The target was the dynein regulation protein LC7 from Chloroflexota, possibly a single domain of it. The site included the N-terminal end, a loop and neighbouring residues carrying several acidic side chains, and the C-terminal tail. The binder was an antibody Fv, numbered here sequentially along each chain. All binding outcomes were predictions drawn from modelled complexes, and neither they nor the structures were measured.

Target sequence: METVLQRLTDLDEIYNAILVGKDGLIVAGIQHSDDEEVVGAMAAAAFGSITSFTAQMNNDETRHVIVETKNGTVQMEEAGDLILVVVTRGTGNLGRVRLEMKKACRQLAQLVPSY

Starting design: VH: DVQLQESGPSLVKPSQTLSLTCSVTGDSIKDGEWSWIRKFPGNRLEYMGFVLYRDYTVYNPSLKSRISITRDTSKNQYYLDLNSVTTEDTATYYCANLGRDYWGQGTLVTVSA VL: DIVLTQSPATLSVTPGNSVSLSCRASQSVFRKLHWYQQKSHESPRLLIKYADELESGIPSRFSGSGSGTDFTLSINSVETEDFGMYFCQQGKDPVKTFGGGTKLEIK

Computed backbone of the complex, before any changes:
């Protein structure tokens, strides 16, 4: 798990990469700060709400979430039973970030698939 | 060749703690979801929970605070502790990794005075 | 809590005939619905994953279909080795749930 996260943070654009449970608890992360627990809970809640929204709108499963802020993005994607959360500095190279998150989530889902 | 083997007592008295061990050979428990699942008389299956990397756990809410799933990666074993058992906890207990379709053979635990 | 309702509870069939087993979810599980077989005195075995993906080593007479809340397991030309219990299981929630099972028995 940490090897996959480390590869993500080797990209200059990626400031943080964390794995959270759907309950909001941190499973793994490269950022080592006390605010990871708050970020984890907030990310899980936001992803859950967005998933409910898309299910109600189109009976469709959320694949990827991008939240663009003034100073960067917060991106979330389901990795099997977990949620991968990536924080970027800046809004450049979003296509590359999304592609790398997709690869990472495929690898992580082999360990914790939605079975 | 991966094998999961449940071990522990086959008879537990009411109010005691049911403790089981899953011994895993042929694969490491360091990664993956390592679960306990039980089958009641009448063929009803209940997912109890899993333990994961850094001892992250998810438990069935119906078991609330009675359940604990832990692991020892140096022995390649993981464990079930179910507190305050009643006769309703009589079941066949399986250790499993659903994502890899690994199942133990199952062990029947009877809760009886 | 996601409830899976399987029907029928018991299905009697003559070998060579085909059958379909139903699983209905109380809320959408998208395609995160899996099928298991459990024969007497054996552990469960995965047959179908993600609604319709046949697990490696499972005979092609088994197939799955459906999405959302309604799912079907089909067995073409049932063989004597196919008798036993069949369970659906949802993987949308990390706390998994199983259906009540369908017993496939010889007619």
């Amino acid at each position: 798990m940490e090897t996959v996260l480390q590869r993500l943070t080797d990209l200059d654009e990626i400031y943080n990469a964390i794995l959270v449970g759907k309950d909001g608890l941190i499973v793994a992360g490269i950022q080592h700060s006390d605010d990871e627990e708050v970020v984890g809970a907030m990310a899980a809640a936001a992803f859950g709400s967005i998933t409910s929204f898309t299910a109600q709108m189109n009976n469709d499963e959320t694949r990827h979430v991008i939240v663009e802020t003034k100073n960067g993005t917060v991106q979330m994607e389901e990795a099997g039973d977990l949620i991968l959360v990536v924080v970027t500095r800046g809004t450049g190279n979003l296509g590359r970030v999304r592609l790398e998150m997709k690869k990472a989530c495929r690898q992580l889902a082999q360990l914790v698939p939605s079975y | 060749d991966v094998q999961l083997q449940e071990s522990g007592p086959s008879l537990v008295k009411p109010s005691q703690t049911l403790s089981l061990t899953c011994s895993v050979t042929g694969d490491s428990i360091k990664d993956g979801e390592w679960s306990w699942i039980r089958k009641f008389p009448g063929n009803r299956l209940e997912y109890m929970g899993f333990v994961l990397y850094r001892d992250y756990t998810v438990y069935n809410p119906s078991l609330k605070s009675r359940i604990s799933i832990t692991r020892d990666t140096s022995k390649n074993q993981y464990y079930l502790d179910l507190n305050s058992v009643t006769t309703e906890d009589t079941a066949t207990y399986y250790c499993a990794n659903l994502g890899r379709d690994y199942w133990g053979q199952g062990t029947l635990v009877t809760v009886s005075a | 809590d996601i409830v899976l309702t399987q029907s029928p509870a018991t299905l009697s069939v003559t070998p060579g005939n085909s059958v379909s087993l139903s699983c209905r979810a109380s809320q959408s599980v998208f395609r995160k619905l899996h099928w298991y077989q459990q024969k007497s005195h054996e552990s469960p075995r995965l047959l179908i994953k993600y609604a319709d993906e046949l697990e490696s080593g499972i005979p092609s007479r088994f197939s799955g279909s459906g999405s959302g809340t309604d799912f079907t397991l089909s067995i073409n030309s049932v063989e004597t080795e196919d008798f036993g219990m069949y369970f659906c299981q949802q993987g949308k929630d990390p706390v998994k749930t199983f259906g009540g099972g369908t017993k496939l028995e010889i007619k």

## Step 1: heavy-chain E33A and Y53T, light-chain P94T

With these replacements, the variant was predicted to bind about as well as the starting design, which remained the working design. Heavy-chain A33 removed a negative charge beside target D81, but also most of that position's contact. Heavy-chain T53 kept target M1 while losing E2 and A28, and light-chain T94 kept target D81 while losing K22. Relief of charge repulsion may have offset the smaller contact surface.

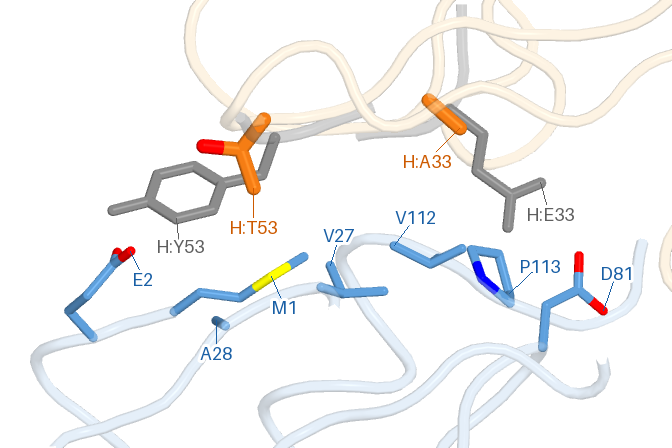
Heavy-chain Y53T and E33A near target M1, E2 and D81, with old side chains gray, new ones orange and target residues blue. The close-ups each come from a single predicted structure, whose polar contacts are dashed; the description keeps to bonds found in a majority of the models.

## Step 2: heavy-chain L52V and G99P, light-chain K49N

If these replacements were adopted, the target was expected to be held more weakly than by the working design. Heavy-chain P99 settled against target P113 and Y115, and light-chain N49 hydrogen-bonded to target Y115. The shorter heavy-chain V52, however, kept only target V112 and no longer reached M1 or L82. That lost hydrophobic contact may have outweighed the gains.

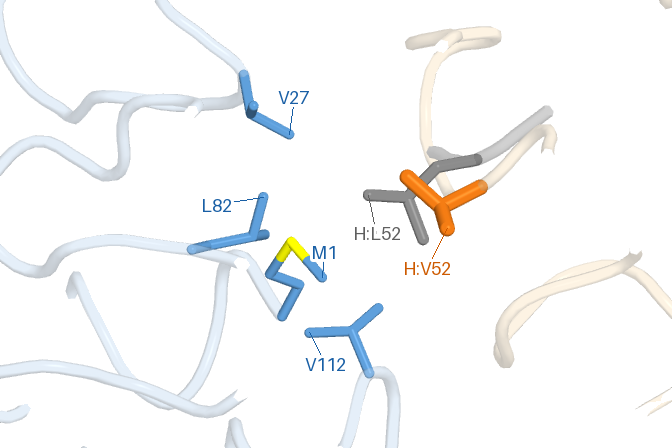
Heavy-chain L52V with target M1, L82 and V112.

## Step 3: heavy-chain E33R, F50W, Y56R and G99Y

Against the target, this variant performed far worse in prediction than the working design. It could not be placed reliably, so its contacts were unknown. The set enlarged heavy-chain positions 33 and 50 near target D81 and position 99 beside the tail, and removed the tyrosine that bonded to target D23. Crowding was one possible cause.

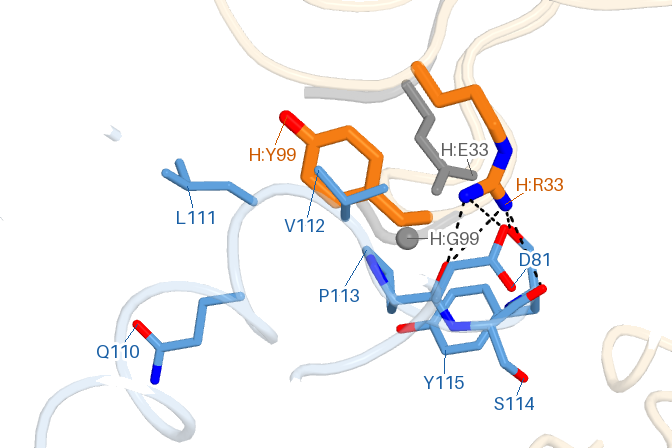
Heavy-chain E33R and G99Y with target D81 and the tail from L111 to Y115.

## Step 4: heavy-chain Y56N

With Y56N alone, the binder was predicted to underperform the working design. In CDR-H2, the tyrosine had rested against target G21, D23 and V27 and hydrogen-bonded to D23. Asparagine kept only V27. Although polar, it apparently lacked the reach and broad ring surface that this loop of the target favored.

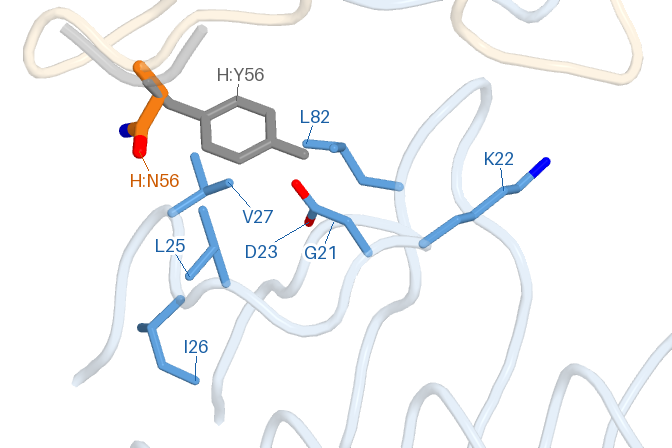
Heavy-chain Y56N with target G21, D23 and V27.

## Step 5: heavy-chain E33G, Y53F and Y56N

This variant was modelled as a far worse binder than the working design, with no dependable placement on the target. It repeated the unfavorable Y56N, stripped the side chain lying against target D81 and V112, and removed a hydroxyl near the target's N-terminus. The drop exceeded that from Y56N alone, suggesting that one or both additions cost something too.

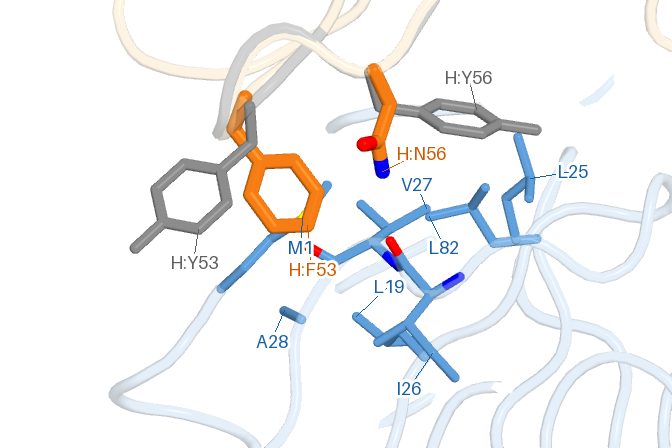
Heavy-chain Y53F and Y56N, laid onto the earlier design's pose, with target M1, V27 and A28.

## Step 6: heavy-chain E33A and Y53S, light-chain K32R and G91V

Adopting this set was predicted to weaken the hold on the target greatly, and the bound arrangement was uncertain. Light-chain R32 retained the positive charge that had paired with target E61 and E78, and heavy-chain E33A had appeared in step 1 without an overall loss. Light-chain G91 had grazed target D81, S114 and Y115, where a branched valine may not have fitted.

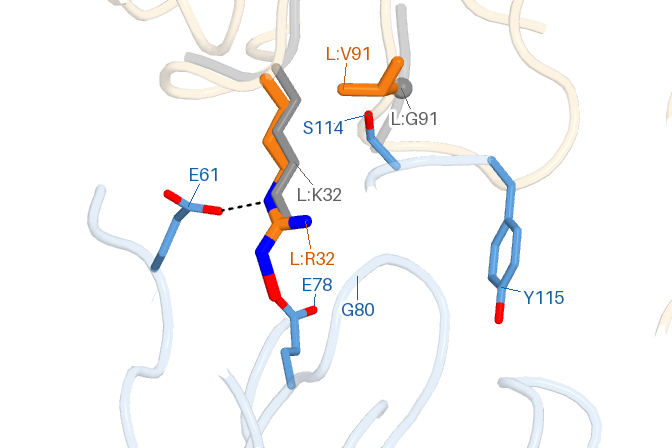
Light-chain K32R and G91V with target E61, E78, S114 and Y115.

## Step 7: heavy-chain L98N, light-chain K32F and G91L

In the predictions, this variant fared far worse than the working design and yielded no trustworthy complex. Light-chain F32 could not form the lysine's salt bridges with target E61 and E78. Light-chain L91 added bulk beside the target's tail, and heavy-chain N98 put a polar group near target Y115. Any of these could have contributed.

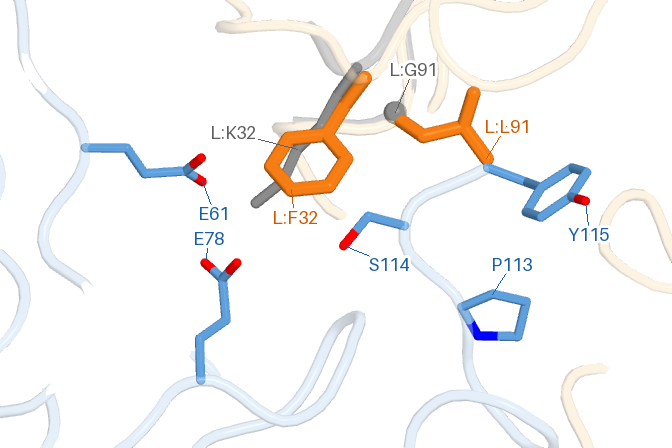
Light-chain K32F and G91L, laid onto the earlier design's pose, with target E61, E78 and Y115.

## Step 8: heavy-chain G99A

With G99A, the binder was expected to perform like the working design, so the replacement was not kept. This CDR-H3 glycine had only brushed target P113 and Y115. Alanine rested against P113, and heavy-chain Y53 gained a hydrogen bond to target E2. A methyl group evidently fitted here without a clear benefit.

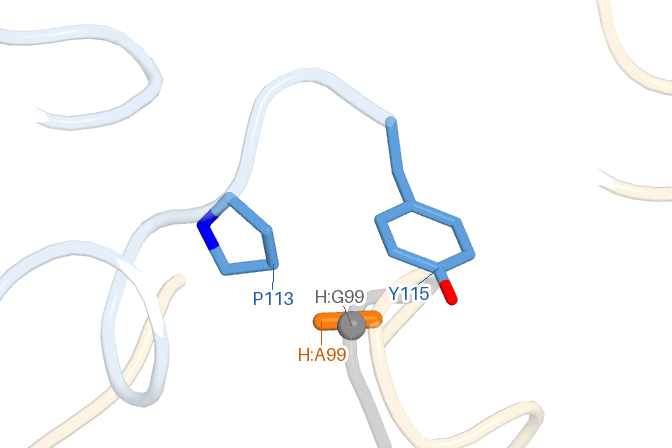
Heavy-chain G99A with target P113 and Y115.

## Step 9: heavy-chain D31N and E33Y, light-chain S28D

This variant was predicted to be a better binder and became the working design. In CDR-H1, E33 had held a negative charge beside target D81. Tyrosine removed that repulsion, hydrogen-bonded to the D81 backbone and extended the contact from D81 and V112 to P113 and S114. Heavy-chain R100 also came against target P113.

Heavy-chain N31 touched target L111 more lightly than aspartate had, and light-chain D28 just reached target N59. E33Y was thus the likeliest contributor, though it was not tested alone.

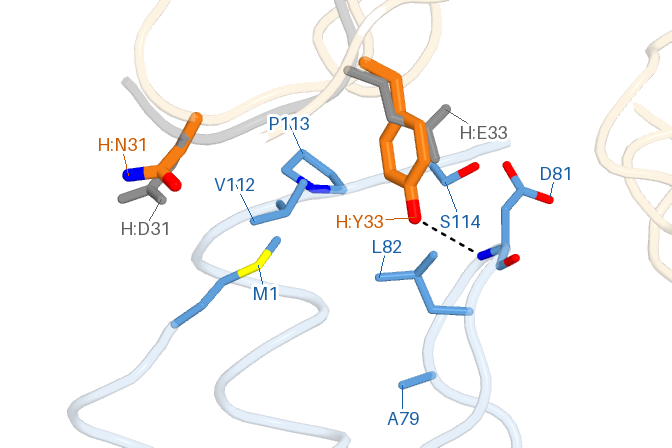
Heavy-chain E33Y and D31N with target D81, V112, P113 and S114.

## Step 10: heavy-chain Y33L and G99R, light-chain D28E

If these replacements were adopted, the target was expected to be held far more weakly than by the new working design. No reliable binding geometry emerged. Heavy-chain L33 lacked the hydroxyl for bonding to the target D81 backbone, and heavy-chain R99 brought a long, charged side chain beside the tail. Both seemed likelier causes than the peripheral light-chain change.

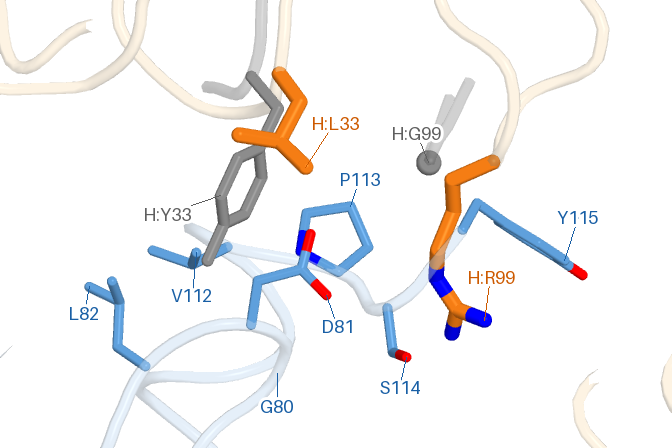
Heavy-chain Y33L and G99R with target D81, P113, S114 and Y115.

## Step 11: heavy-chain L52M, Y56R and R100K, light-chain F30Y

The variant's computed performance fell far below the working design's, and its position on the target was unresolved. The set disturbed heavy-chain L52 against target L82, heavy-chain Y56 at target D23, heavy-chain R100 at the target L111 backbone, and light-chain F30 against target A55, D60 and E61. Losing Y56 had been costly before, but the effects could not be separated.

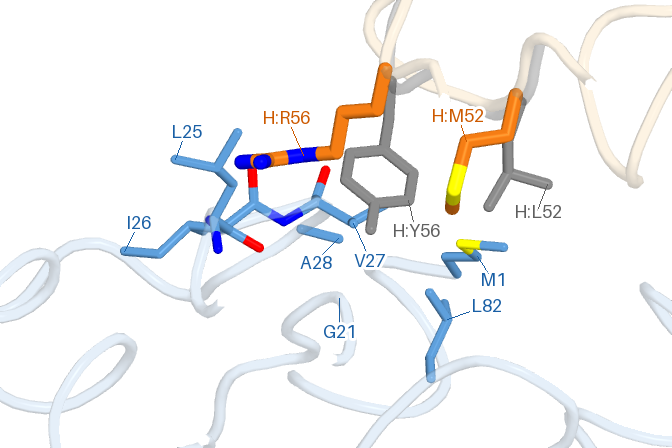
Heavy-chain Y56R and L52M, laid onto the earlier design's pose, with target G21, V27 and L82.

## Step 12: heavy-chain Y53W, light-chain D28P and F30Q

With these replacements, the binder was predicted to underperform the working design. Heavy-chain W53 spread over target M1, L19, V27, L82 and V112 but gave up the hydrogen bond to E2. Light-chain P28 met target N59, while light-chain Q30 kept only target E61, losing A55 and D60. Light-chain K32 also lost its salt bridge to E61. The light-chain losses may have outweighed the tryptophan's wider contact.

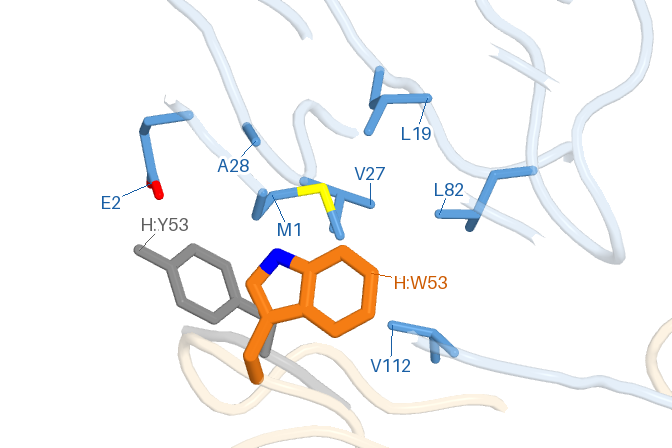
Heavy-chain Y53W with target M1, E2, L19, V27, L82 and V112.

## Step 13: heavy-chain Y56I and G99L, light-chain F30L and Q89Y

This variant was modelled as a far worse binder than the working design and could not be positioned with confidence. Aliphatic side chains replaced the rings at heavy-chain 56 and light-chain 30, removing the means to bond to target D23. Heavy-chain L99 and light-chain Y89 both added bulk near target Y115. Lost ring contacts and crowding were each plausible explanations.

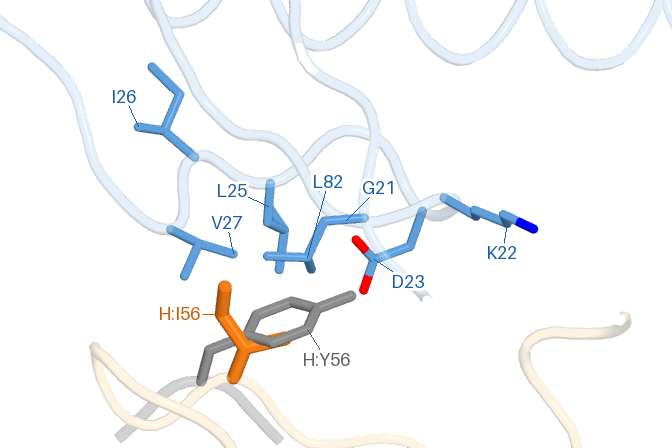
Heavy-chain Y56I, laid onto the earlier design's pose, with target G21, D23, L25 and V27.

## Step 14: heavy-chain Y53N, light-chain D28S, K32R and P94T

Adopting this set was predicted to tighten the hold on the target, and it became the working design. In CDR-L1, R32 kept the salt bridges to target E61 and E78 and also lay against E61, as suits arginine's broad charged group. Heavy-chain N53 retained only target M1, while heavy-chain L52 regained target V112. Light-chain T94 kept target D81 but lost K22, and light-chain 28 reverted to serine.

Light-chain K96 lost a hydrogen bond to the target Y115 backbone, so the contacts explained the gain only partly. K32R had also appeared in step 6, a reminder that a set's outcome need not apply to each member.

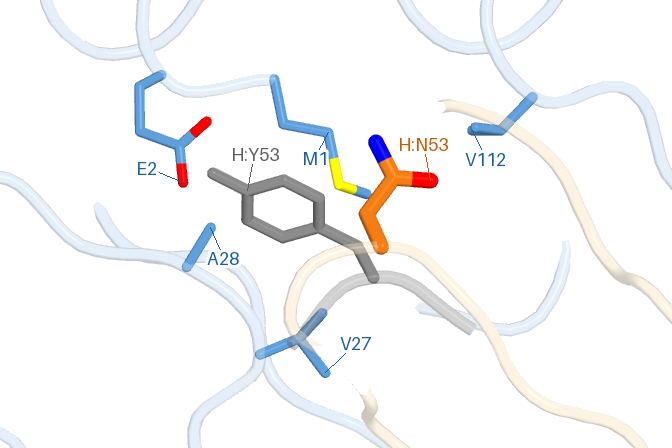
Heavy-chain Y53N with target M1, E2 and A28.

## Step 15: heavy-chain G99A, light-chain F30I, G91N and T94K

Against the target, this variant was computed to do far worse than the working design, without a credible bound structure. Heavy-chain G99A had been neutral earlier, which pointed toward the light chain. There, I30 removed the ring lying against target A55, D60 and E61, N91 added a side chain near target Y115, and K94 introduced a long, charged one near target D81.

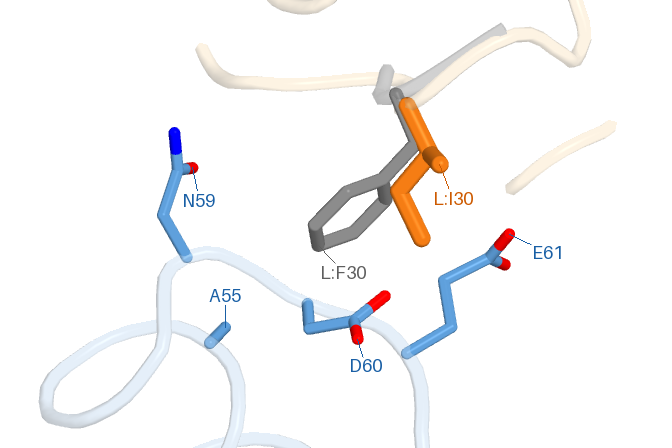
Light-chain F30I, laid onto the earlier design's pose, with target A55, D60 and E61.

## Step 16: heavy-chain R54L, light-chain H34I and Q89Y

With these replacements, the binder was expected to fall short of the working design. Heavy-chain L54 traded the salt bridge with target E2 for contact with A28. Light-chain I34 and Y89 both lay against target Y115, with Y89 preserving the hydrogen bond to its backbone, but light-chain L46, Y50 and K96 lost contact with it. The missing salt bridge and the rearranged pocket could both have mattered.

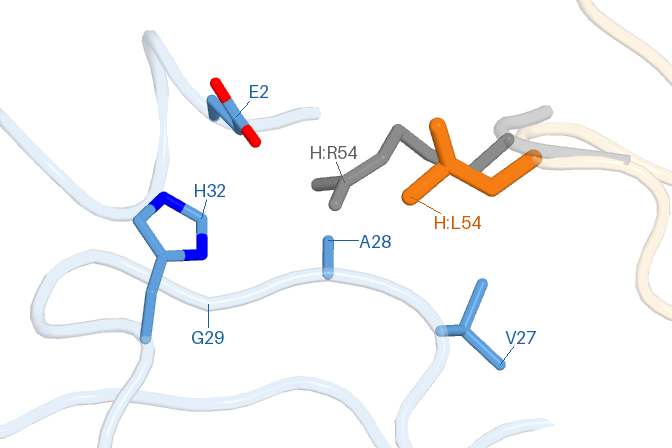
Heavy-chain R54L with target E2 and A28.

## Step 17: heavy-chain L52F and R54I, light-chain F30A

This variant was predicted to be a far worse binder than the working design. Heavy-chain F52 added target M1 and V27 to its contacts with L82 and V112. Heavy-chain I54 touched target V27 but lost the E2 salt bridge, and light-chain A30 kept only target E61. Heavy-chain N31 also left target L111. The extra hydrophobic contact apparently could not make up for these losses.

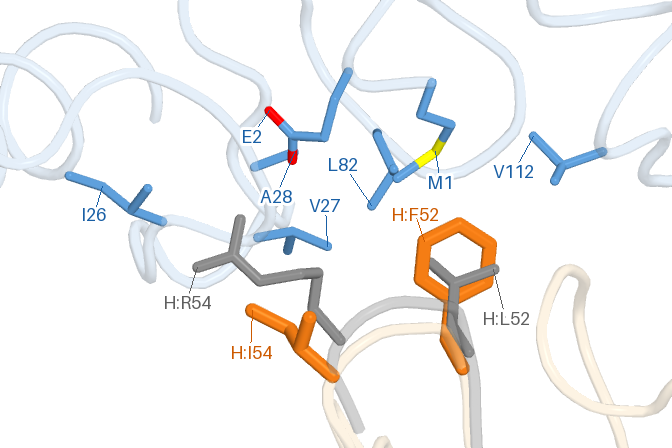
Heavy-chain L52F and R54I with target M1, E2, V27, L82 and V112.

## Step 18: light-chain K49L

With K49L adopted, the target was expected to be held more tightly, and the variant became the working design. This framework lysine had lain against target Y115 and hydrogen-bonded to it. Leucine kept the contact without the bond, and light-chain L46 lost its contact with Y115. Since no new contact explained the gain, a possible reason was that leucine avoided the cost of burying a charge beside the ring.

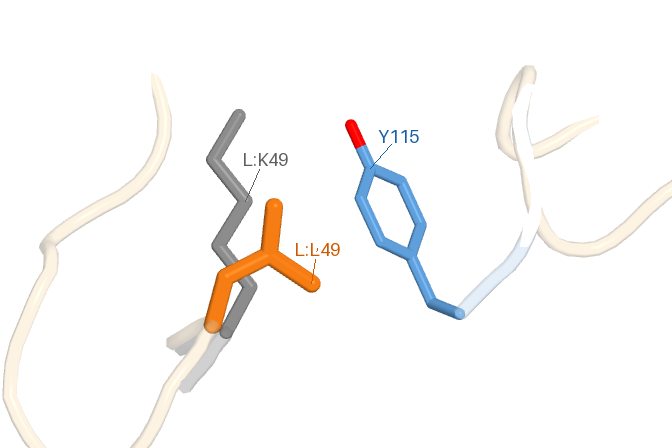
Light-chain K49L with target Y115.

## The resulting design

The best design came from step 18 and was predicted to bind far better than the start, with a confidently modelled interface. It carried heavy-chain D31N, E33Y and Y53N and light-chain K32R, K49L and P94T.

Final sequence: VH: DVQLQESGPSLVKPSQTLSLTCSVTGDSIKNGYWSWIRKFPGNRLEYMGFVLNRDYTVYNPSLKSRISITRDTSKNQYYLDLNSVTTEDTATYYCANLGRDYWGQGTLVTVSA VL: DIVLTQSPATLSVTPGNSVSLSCRASQSVFRRLHWYQQKSHESPRLLILYADELESGIPSRFSGSGSGTDFTLSINSVETEDFGMYFCQQGKDTVKTFGGGTKLEIK

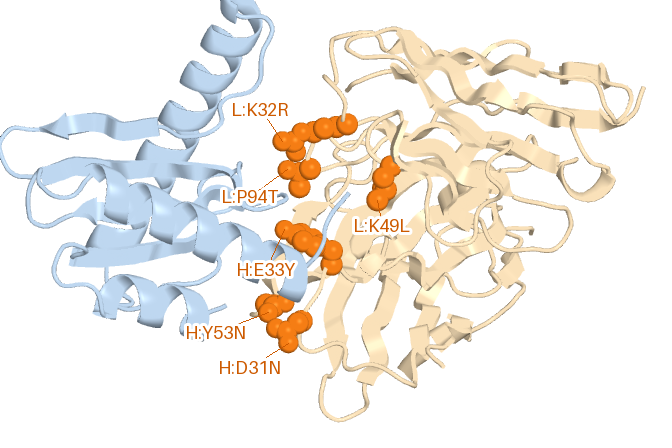
The whole final complex, with the target pale blue, the binder pale orange and side chains that differ from the start as orange spheres.

## What the predictions favored

The clearest evidence came from lone replacements, which favored tyrosine over asparagine at heavy-chain 56, facing target D23 and V27, and leucine over lysine at light-chain 49, against target Y115. Light-chain H34, Y50, Q89 and K96 completed the pocket for Y115.

The remaining preferences were inferred from combined replacements and modelled contacts. The target's acidic residues favored positive partners: heavy-chain R54 for E2, light-chain R32 for E61 and E78, and light-chain K96 for D81. Heavy-chain 33 suited a neutral tyrosine that bonded to the target D81 backbone and covered the tail, alongside heavy-chain R100. Heavy-chain L52 supplied hydrophobic contact with target M1, L82 and V112, and light-chain F30 covered target A55, D60 and E61. Heavy-chain 53 did not need its ring.

The predictions argued against removing those salt bridges or replacing heavy-chain Y56 or light-chain F30. They also favored small residues beside the target's tail: every set that replaced light-chain G91, or put anything larger than alanine at heavy-chain 99, was predicted to bind more weakly.